# Side-chain swaps in a minibinder against a Fido domain-containing protein

The target is a Fido domain-containing protein from a Poribacteria bacterium.

Target sequence: MENVRQHIRYLTIENILVVAEDHVGNYEIIKESQLHYLIEAVGAKFGDTELFPTLFQKAAVYAHHIITGHVFLDGNKRIGMHSALLFLALNDCSFQSDINDSIIELGLKIANGSMTDIDAIADHIQQWVLT

Starting binder: IEKEKLREALESKGVEVTDEQVDAALDAVEANRERYGDAEPYVRVTINGKEYIILWERGFHLIDPDN

Modelled complex:
């Protein structure tokens, strides 16, 4: 199934902070500039070509950047993974049940450097979405 | 109880709601919890013709997808 959309709903910084509140509670930002960079990077283009053209690649960028950029004092794995899920939800995706362990496992692999490729991360996230 | 917390979250974001709308939103959250547990940390609800996303891991948080 081709995943073509005319209008992509991107996360705002406020959206990411709501995820942080919801999953971590009393969060603390330690690299605020990384949030501003992320907001611009997800939709970045080279000429007319998007660097991350699919919804799942964009979701992967949210997860990867928050987790590896150490944006928050604590909870970067949870905030990164659930920001990716919120992004997909804003773009009309729904998820399979029983994916919580898979979310944790992928977040750990991103954080420990054993999974760094955006396309590979996107492929794993896509497996969670109902078609 | 959770109903009153959900109403407060909705009203704090400027969403006008009836008791019936709050009850429907809470039912959707509870149905999501029963079916998905923590796997889907949100639910979509339609209030006054507009779709919102509710996060519910720690209290209730409302997201307007169009902002």
């Amino acid at each position: 199934m081709e995943n073509v959309r005319q209008h992509i709903r991107y996360l705002t910084i406020e959206n990411i902070l709501v995820v942080a509140e919801d999953h971590v509670g009393n969060y603390e930002i330690i690299k605020e500039s990384q949030l501003h960079y992320l907001i611009e990077a997800v939709g970045a283009k080279f000429g007319d070509t998007e660097l991350f053209p699919t919804l799942f690649q964009k979701a992967a960028v949210y997860a990867h950047h928050i987790i590896t950029g150490h944006v928050f004092l604590d909870g970067n794995k949870r905030i990164g993974m659930h920001s990716a899920l919120l992004f997909l939800a804003l773009n009309d995706c729904s998820f399979q049940s029983d994916i919580n362990d898979s979310i944790i496992e992928l977040g750990l692999k991103i954080a420990n450097g054993s999974m760094t490729d955006i396309d590979a991360i996107a492929d794993h996230i896509q497996q969670w979405v109902l078609t | 109880i959770e109903k009153e917390k959900l109403r407060e979250a909705l009203e704090s974001k400027g969403v006008e709601v009836t008791d019936e709308q709050v009850d429907a939103a809470l039912d959707a959250v509870e149905a999501n919890r029963e079916r998905y547990g923590d796997a889907e940390p949100y639910v979509r609800v339609t209030i006054n013709g507009k779709e919102y996303i509710i996060l519910w891991e720690r209290g209730f948080h409302l997201i307007d997808p169009d902002n």

All structures here are computed, and each swap's effect is inferred from the predicted interface rather than measured.

## Histidine 61 to tyrosine

The binder's His61, on strand 3, lies against target Val18, Glu21 and Asp22 and hydrogen-bonds to Asp22. With tyrosine here, predicted binding is essentially unchanged, so the starting design remains the parent, the one to beat. Tyr61 covers the same residues without the hydrogen bond, suggesting that a ring's packing matters more than that bond.

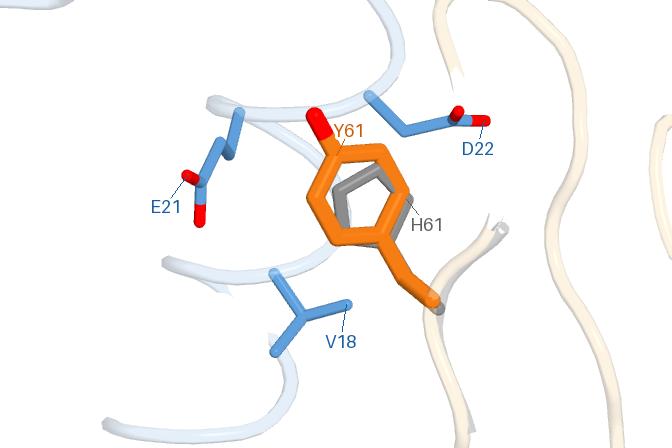
Histidine 61 to tyrosine beside target Val18, Glu21 and Asp22, with the old side chain gray, the new one orange and target residues blue. The close-ups each come from a single predicted structure, whose polar contacts are dashed; the text goes by what most predictions agree on, which may be fewer bonds.

## Proline 65 to valine

Pro65, in a loop near the binder's C-terminus, touches target Arg9 and Leu90. Valine is expected to enhance affinity, and this variant becomes the parent. Val65 leaves Leu90 but stays against Arg9 and adds a backbone hydrogen bond to it. Removing the proline ring may free the main chain to make that bond.

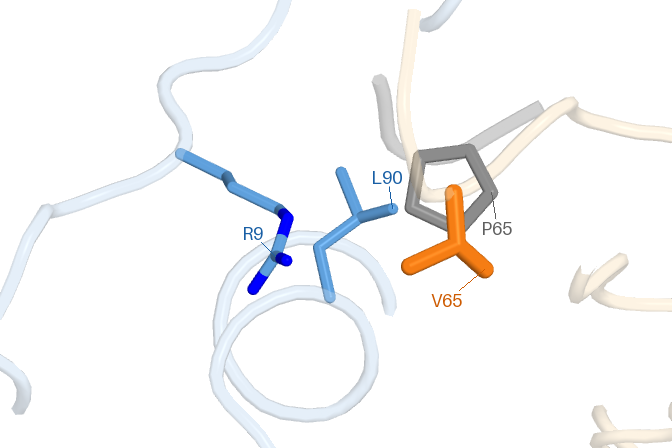
Proline 65 to valine, with target Arg9 and Leu90.

## Arginine 35 to isoleucine and tyrosine 42 to glutamate

Binder Arg35, on helix 2, only grazes target Ser97. In this parent, Tyr42 on strand 1 rests on target Leu85 and Leu86 and hydrogen-bonds to the His82 backbone. Together the swaps are predicted to be strongly deleterious, and the binder can no longer be placed reliably. A carboxylate facing leucines is a plausible cause, though the two effects cannot be separated.

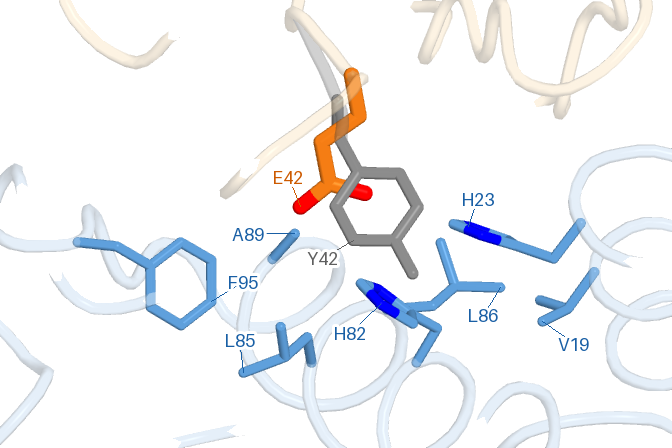
Tyrosine 42 to glutamate, laid onto the parent's pose near target His82, Leu85 and Leu86.

## Isoleucine 53 to arginine

Ile53, on the binder's strand 2, sits against target Leu86, Ala89 and Leu90. Arginine sharply reduces predicted binding. No dependable pose emerges, probably because this hydrophobic helix face offers little to compensate for burying a long, charged side chain.

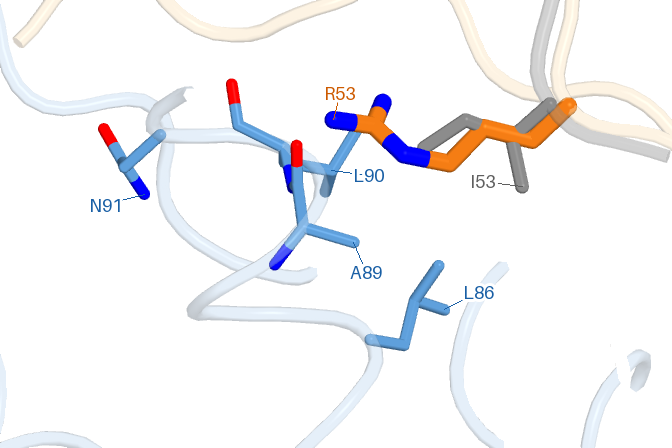
Isoleucine 53 to arginine, superposed on the parent's pose beside target Leu86, Ala89 and Leu90.

## Leucine 55 to glycine and glutamate 57 to asparagine

Binder Leu55, on strand 2, contacts target Val19 and Asp22. Glu57, in the following loop, touches target Asp22 and His23 and bonds to Asp22 through its backbone. The pair of swaps is expected to reduce affinity. Gly55 hardly reaches Asp22, while Asn57 gains a hydrogen bond to the Asp22 backbone but loses His23. Lost packing and a more flexible strand may outweigh the new bond, although neither swap is tested alone.

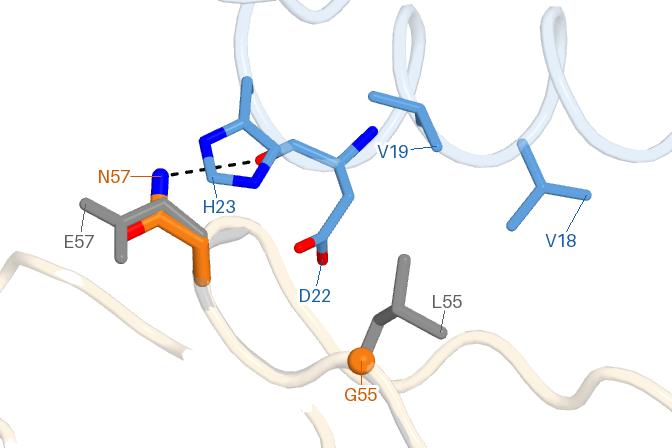
Leucine 55 to glycine and glutamate 57 to asparagine, with target Val19, Asp22 and His23.

## Arginine 58 to valine

The binder's loop residue Arg58 hydrogen-bonds to target Asp22 through its main chain, bonds to the His23 backbone and lies along Asp22, His23 and Val24. It also sits near the like charge of target Arg78. Predicted binding is greatly reduced with valine, and the pose becomes uncertain. Any relief of repulsion seems minor beside the loss of a long side chain that can follow this surface.

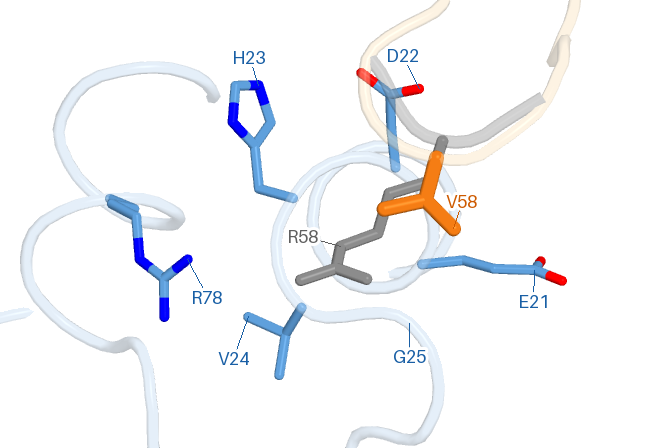
Arginine 58 to valine near target Asp22, His23, Val24 and Arg78.

## Glutamate 40 to leucine and tyrosine 42 to leucine

Glu40, in the binder loop before strand 1, touches target Phe95, while Tyr42 meets target His82, Leu85 and Leu86. The double swap is predicted to be highly beneficial, and both leucines pass into the new parent. Leu40 nestles against Leu85 and Phe95, whereas Leu42 only brushes Leu86 and Ala89. Binder Arg44 also gains a hydrogen bond to the target's Leu90 backbone. Replacing a charge with a hydrocarbon on this nonpolar patch is an attractive explanation, but the credit belongs to the pair.

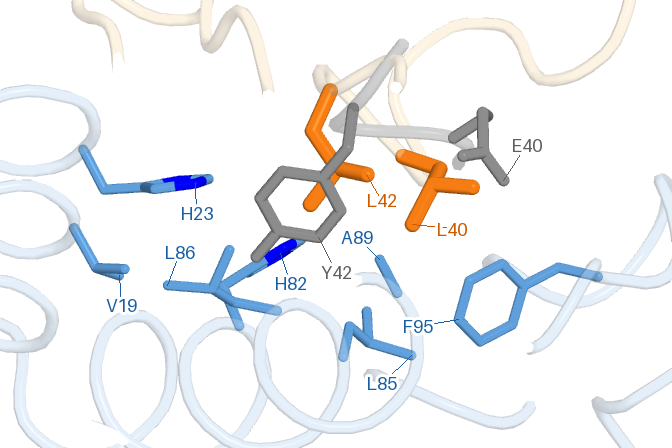
Glutamate 40 and tyrosine 42 to leucine, with target Leu85, Leu86, Ala89 and Phe95.

## Aspartate 38 to glutamate and arginine 58 to asparagine

Binder Asp38, in a loop, skims target Asn100, and Arg58 now stretches along target Asp22 through Gly25. This variant has reduced predicted binding. Glu38 stays peripheral, while Asn58 keeps the main-chain bonds to Asp22 but loses the packing. That loss is the likelier cause, though a contribution from Glu38 cannot be excluded.

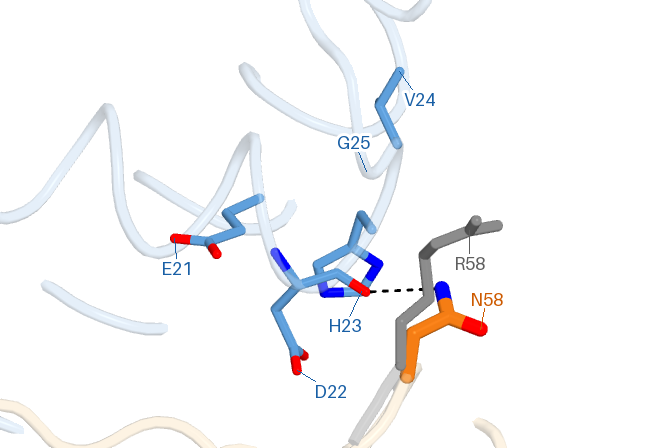
Arginine 58 to asparagine alongside target Glu21 through Gly25.

## Arginine 58 to histidine

Here binder Arg58, with the same contacts from target Asp22 to Gly25, changes alone. Histidine is predicted to be deleterious. His58 hydrogen-bonds to the Asp22 and His23 backbones but packs only against Asp22. As with valine and asparagine, a shorter side chain apparently cannot replace arginine's reach.

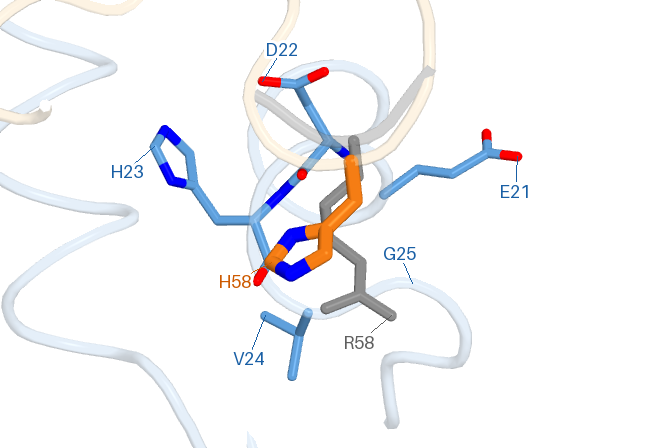
Arginine 58 to histidine, with target Asp22, His23, Val24 and Gly25.

## Tyrosine 36 to phenylalanine

Tyr36, on the binder's helix 2, lies across the target loop at Phe95, Gln96 and Ser97 and hydrogen-bonds to the Phe95 backbone. Removing its hydroxyl is expected to reduce affinity. Phe36 preserves the packing and loses the bond, which suggests that the hydroxyl itself contributes.

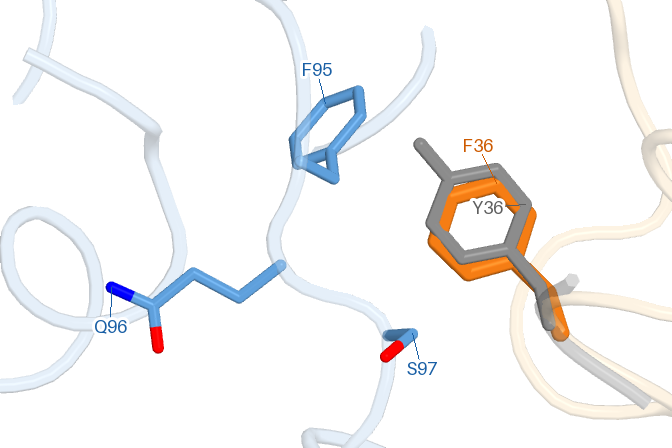
Tyrosine 36 to phenylalanine against target Phe95, Gln96 and Ser97.

## Alanine 39 to glutamine and histidine 61 to tyrosine

Binder Ala39, in a loop, touches target Asn100, and His61 covers target Val18, Glu21 and Asp22. Predicted binding is reduced when both change. The new residues keep those neighbors, though Tyr61 again lacks the bond to Asp22. Since tyrosine alone is neutral in an earlier parent, suspicion falls on the bulkier Gln39, but the contacts show no clear cause.

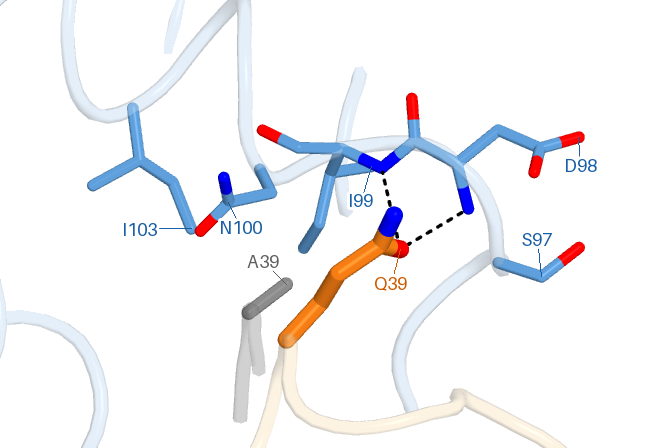
Alanine 39 to glutamine near target Ile99, Asn100 and Ile103.

## Isoleucine 63 to methionine

On the binder's strand 3, Ile63 spans target Asn15, Val18 and Leu86. Methionine is expected to reduce affinity substantially. It touches the same residues, so the contacts do not explain the drop. Perhaps the stiffer, beta-branched isoleucine supports the strand and fills the space better.

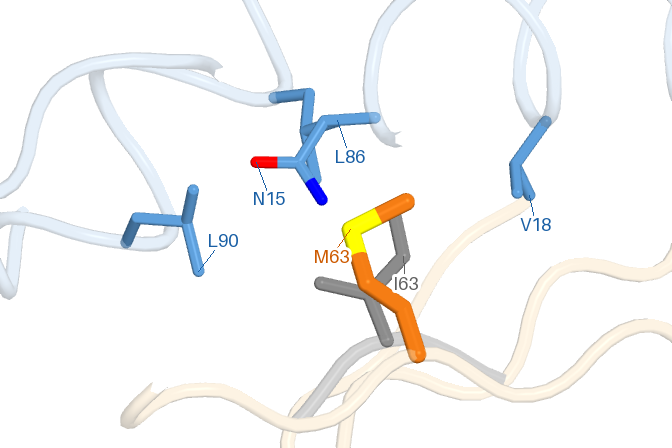
Isoleucine 63 to methionine among target Asn15, Val18 and Leu86.

## Leucine 55 to arginine

In the current parent, binder Leu55 leans only on target Asp22. Placing arginine next to this acid is predicted to be severely deleterious. Arg55 does form a salt bridge with Asp22 and a hydrogen bond to target His23, but binder Glu57 and Arg58 lose their main-chain bonds to Asp22. The new charge pair seems to displace a more valuable arrangement.

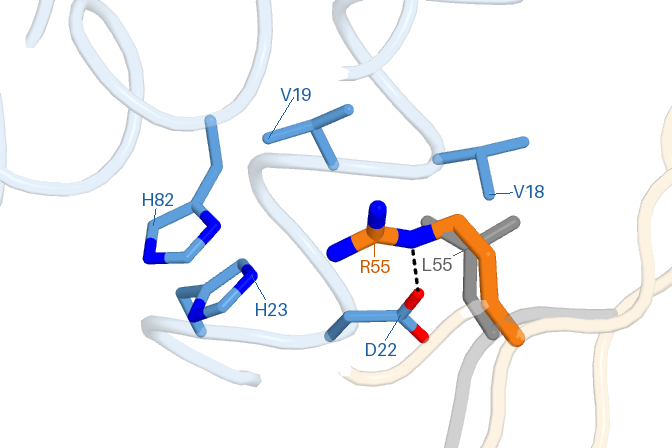
Leucine 55 to arginine, with target Val19, Asp22 and His23.

## Isoleucine 53 to leucine

Binder Ile53 still rests on target Leu86, Ala89 and Leu90. Its isomer leucine reduces predicted binding. Leu53 retains Ala89 and Leu90 but loses Leu86, so side-chain shape appears to matter here as well as hydrophobicity.

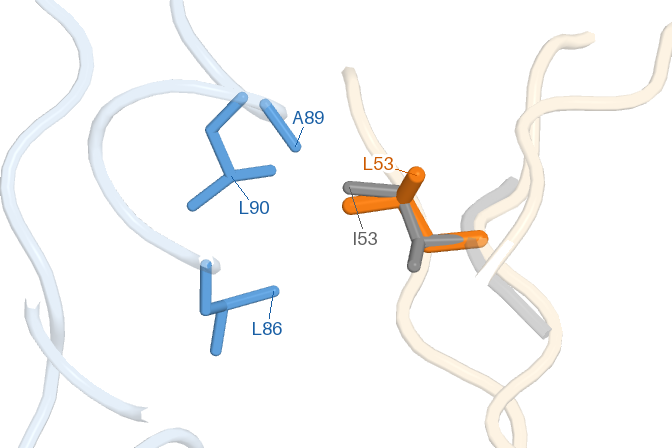
Isoleucine 53 to leucine facing target Leu86, Ala89 and Leu90.

## Histidine 61 to alanine

This swap removes the binder ring that covers target Val18, Glu21 and Asp22 and bonds to Asp22. A large reduction in affinity is expected. Ala61 retains only a glancing contact with Val18. Because tyrosine gives up the hydrogen bond at no evident cost, the missing packing is the probable reason.

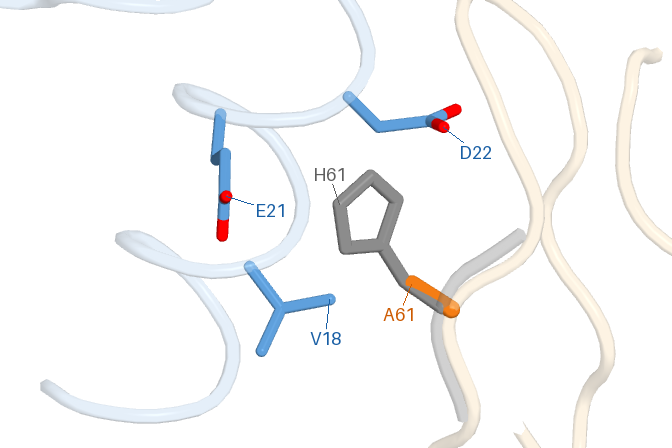
Histidine 61 to alanine beside target Val18, Glu21 and Asp22.

## Tryptophan 56 to phenylalanine

Trp56, in the binder loop after strand 2, makes only marginal contact with target Asp22. Predicted binding is improved with phenylalanine, and the variant takes over as parent. Phe56 makes a backbone hydrogen bond to Asp22, and binder Pro41, Leu42 and Leu55 pick up target His82, Leu85 and Val18, respectively, although binder Arg58 leaves target Gly25. The smaller ring may let the loop and its neighboring strands settle more closely.

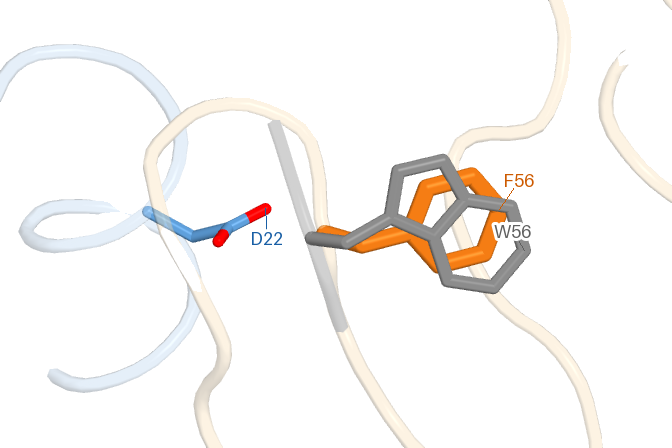
Tryptophan 56 to phenylalanine next to target Asp22.

## Leucine 42 to phenylalanine

Binder Leu42 now sits on target Leu85 and Leu86. Phenylalanine is predicted to be neutral, so the parent keeps leucine. Phe42 also reaches target Ala89, but binder Arg58 loses a backbone bond to target Asp22, and binder Glu57 comes near that same negative charge. Gains and losses may simply cancel.

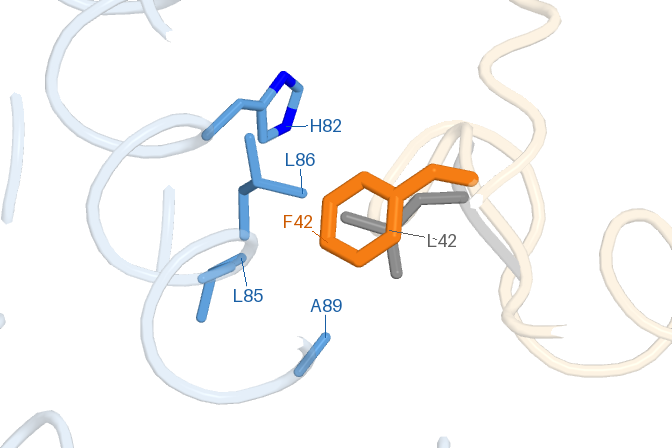
Leucine 42 to phenylalanine, with target His82, Leu85, Leu86 and Ala89.

## What this target wants from a binder

The best variant combines proline 65 to valine, glutamate 40 to leucine, tyrosine 42 to leucine and tryptophan 56 to phenylalanine. Its interface is modelled with confidence, and its predicted binding is far better than that of the starting design.

Best binder: IEKEKLREALESKGVEVTDEQVDAALDAVEANRERYGDALPLVRVTINGKEYIILFERGFHLIDVDN

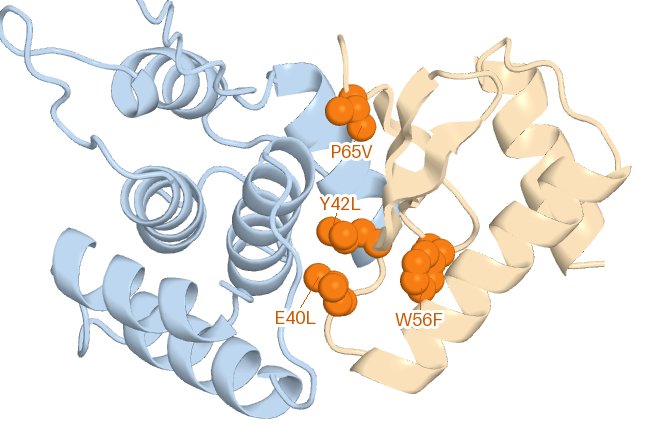
The whole complex, with the target pale blue, the binder pale orange and side chains that differ from the start as orange spheres.

The predictions favor nonpolar side chains against the target's Leu85, Leu86, Ala89, Leu90 and Phe95: leucine at binder position 40, leucine or phenylalanine at 42, and isoleucine at 53 and 63, where even conservative replacements fare worse. At the edges, they favor the hydroxyl of binder Tyr36 on the target's Phe95 backbone, valine over proline at 65 beside target Arg9, and probably a small residue at 39.

Around target Asp22, they favor main-chain hydrogen bonds from binder residues 56 to 58, supported by leucine at 55, phenylalanine at 56, a long arginine at 58 and a ring at 61. They argue against putting charges on the hydrophobic face, trimming the side chains at 58 or 61, and gaining a salt bridge to Asp22 at the expense of the loop's backbone bonds.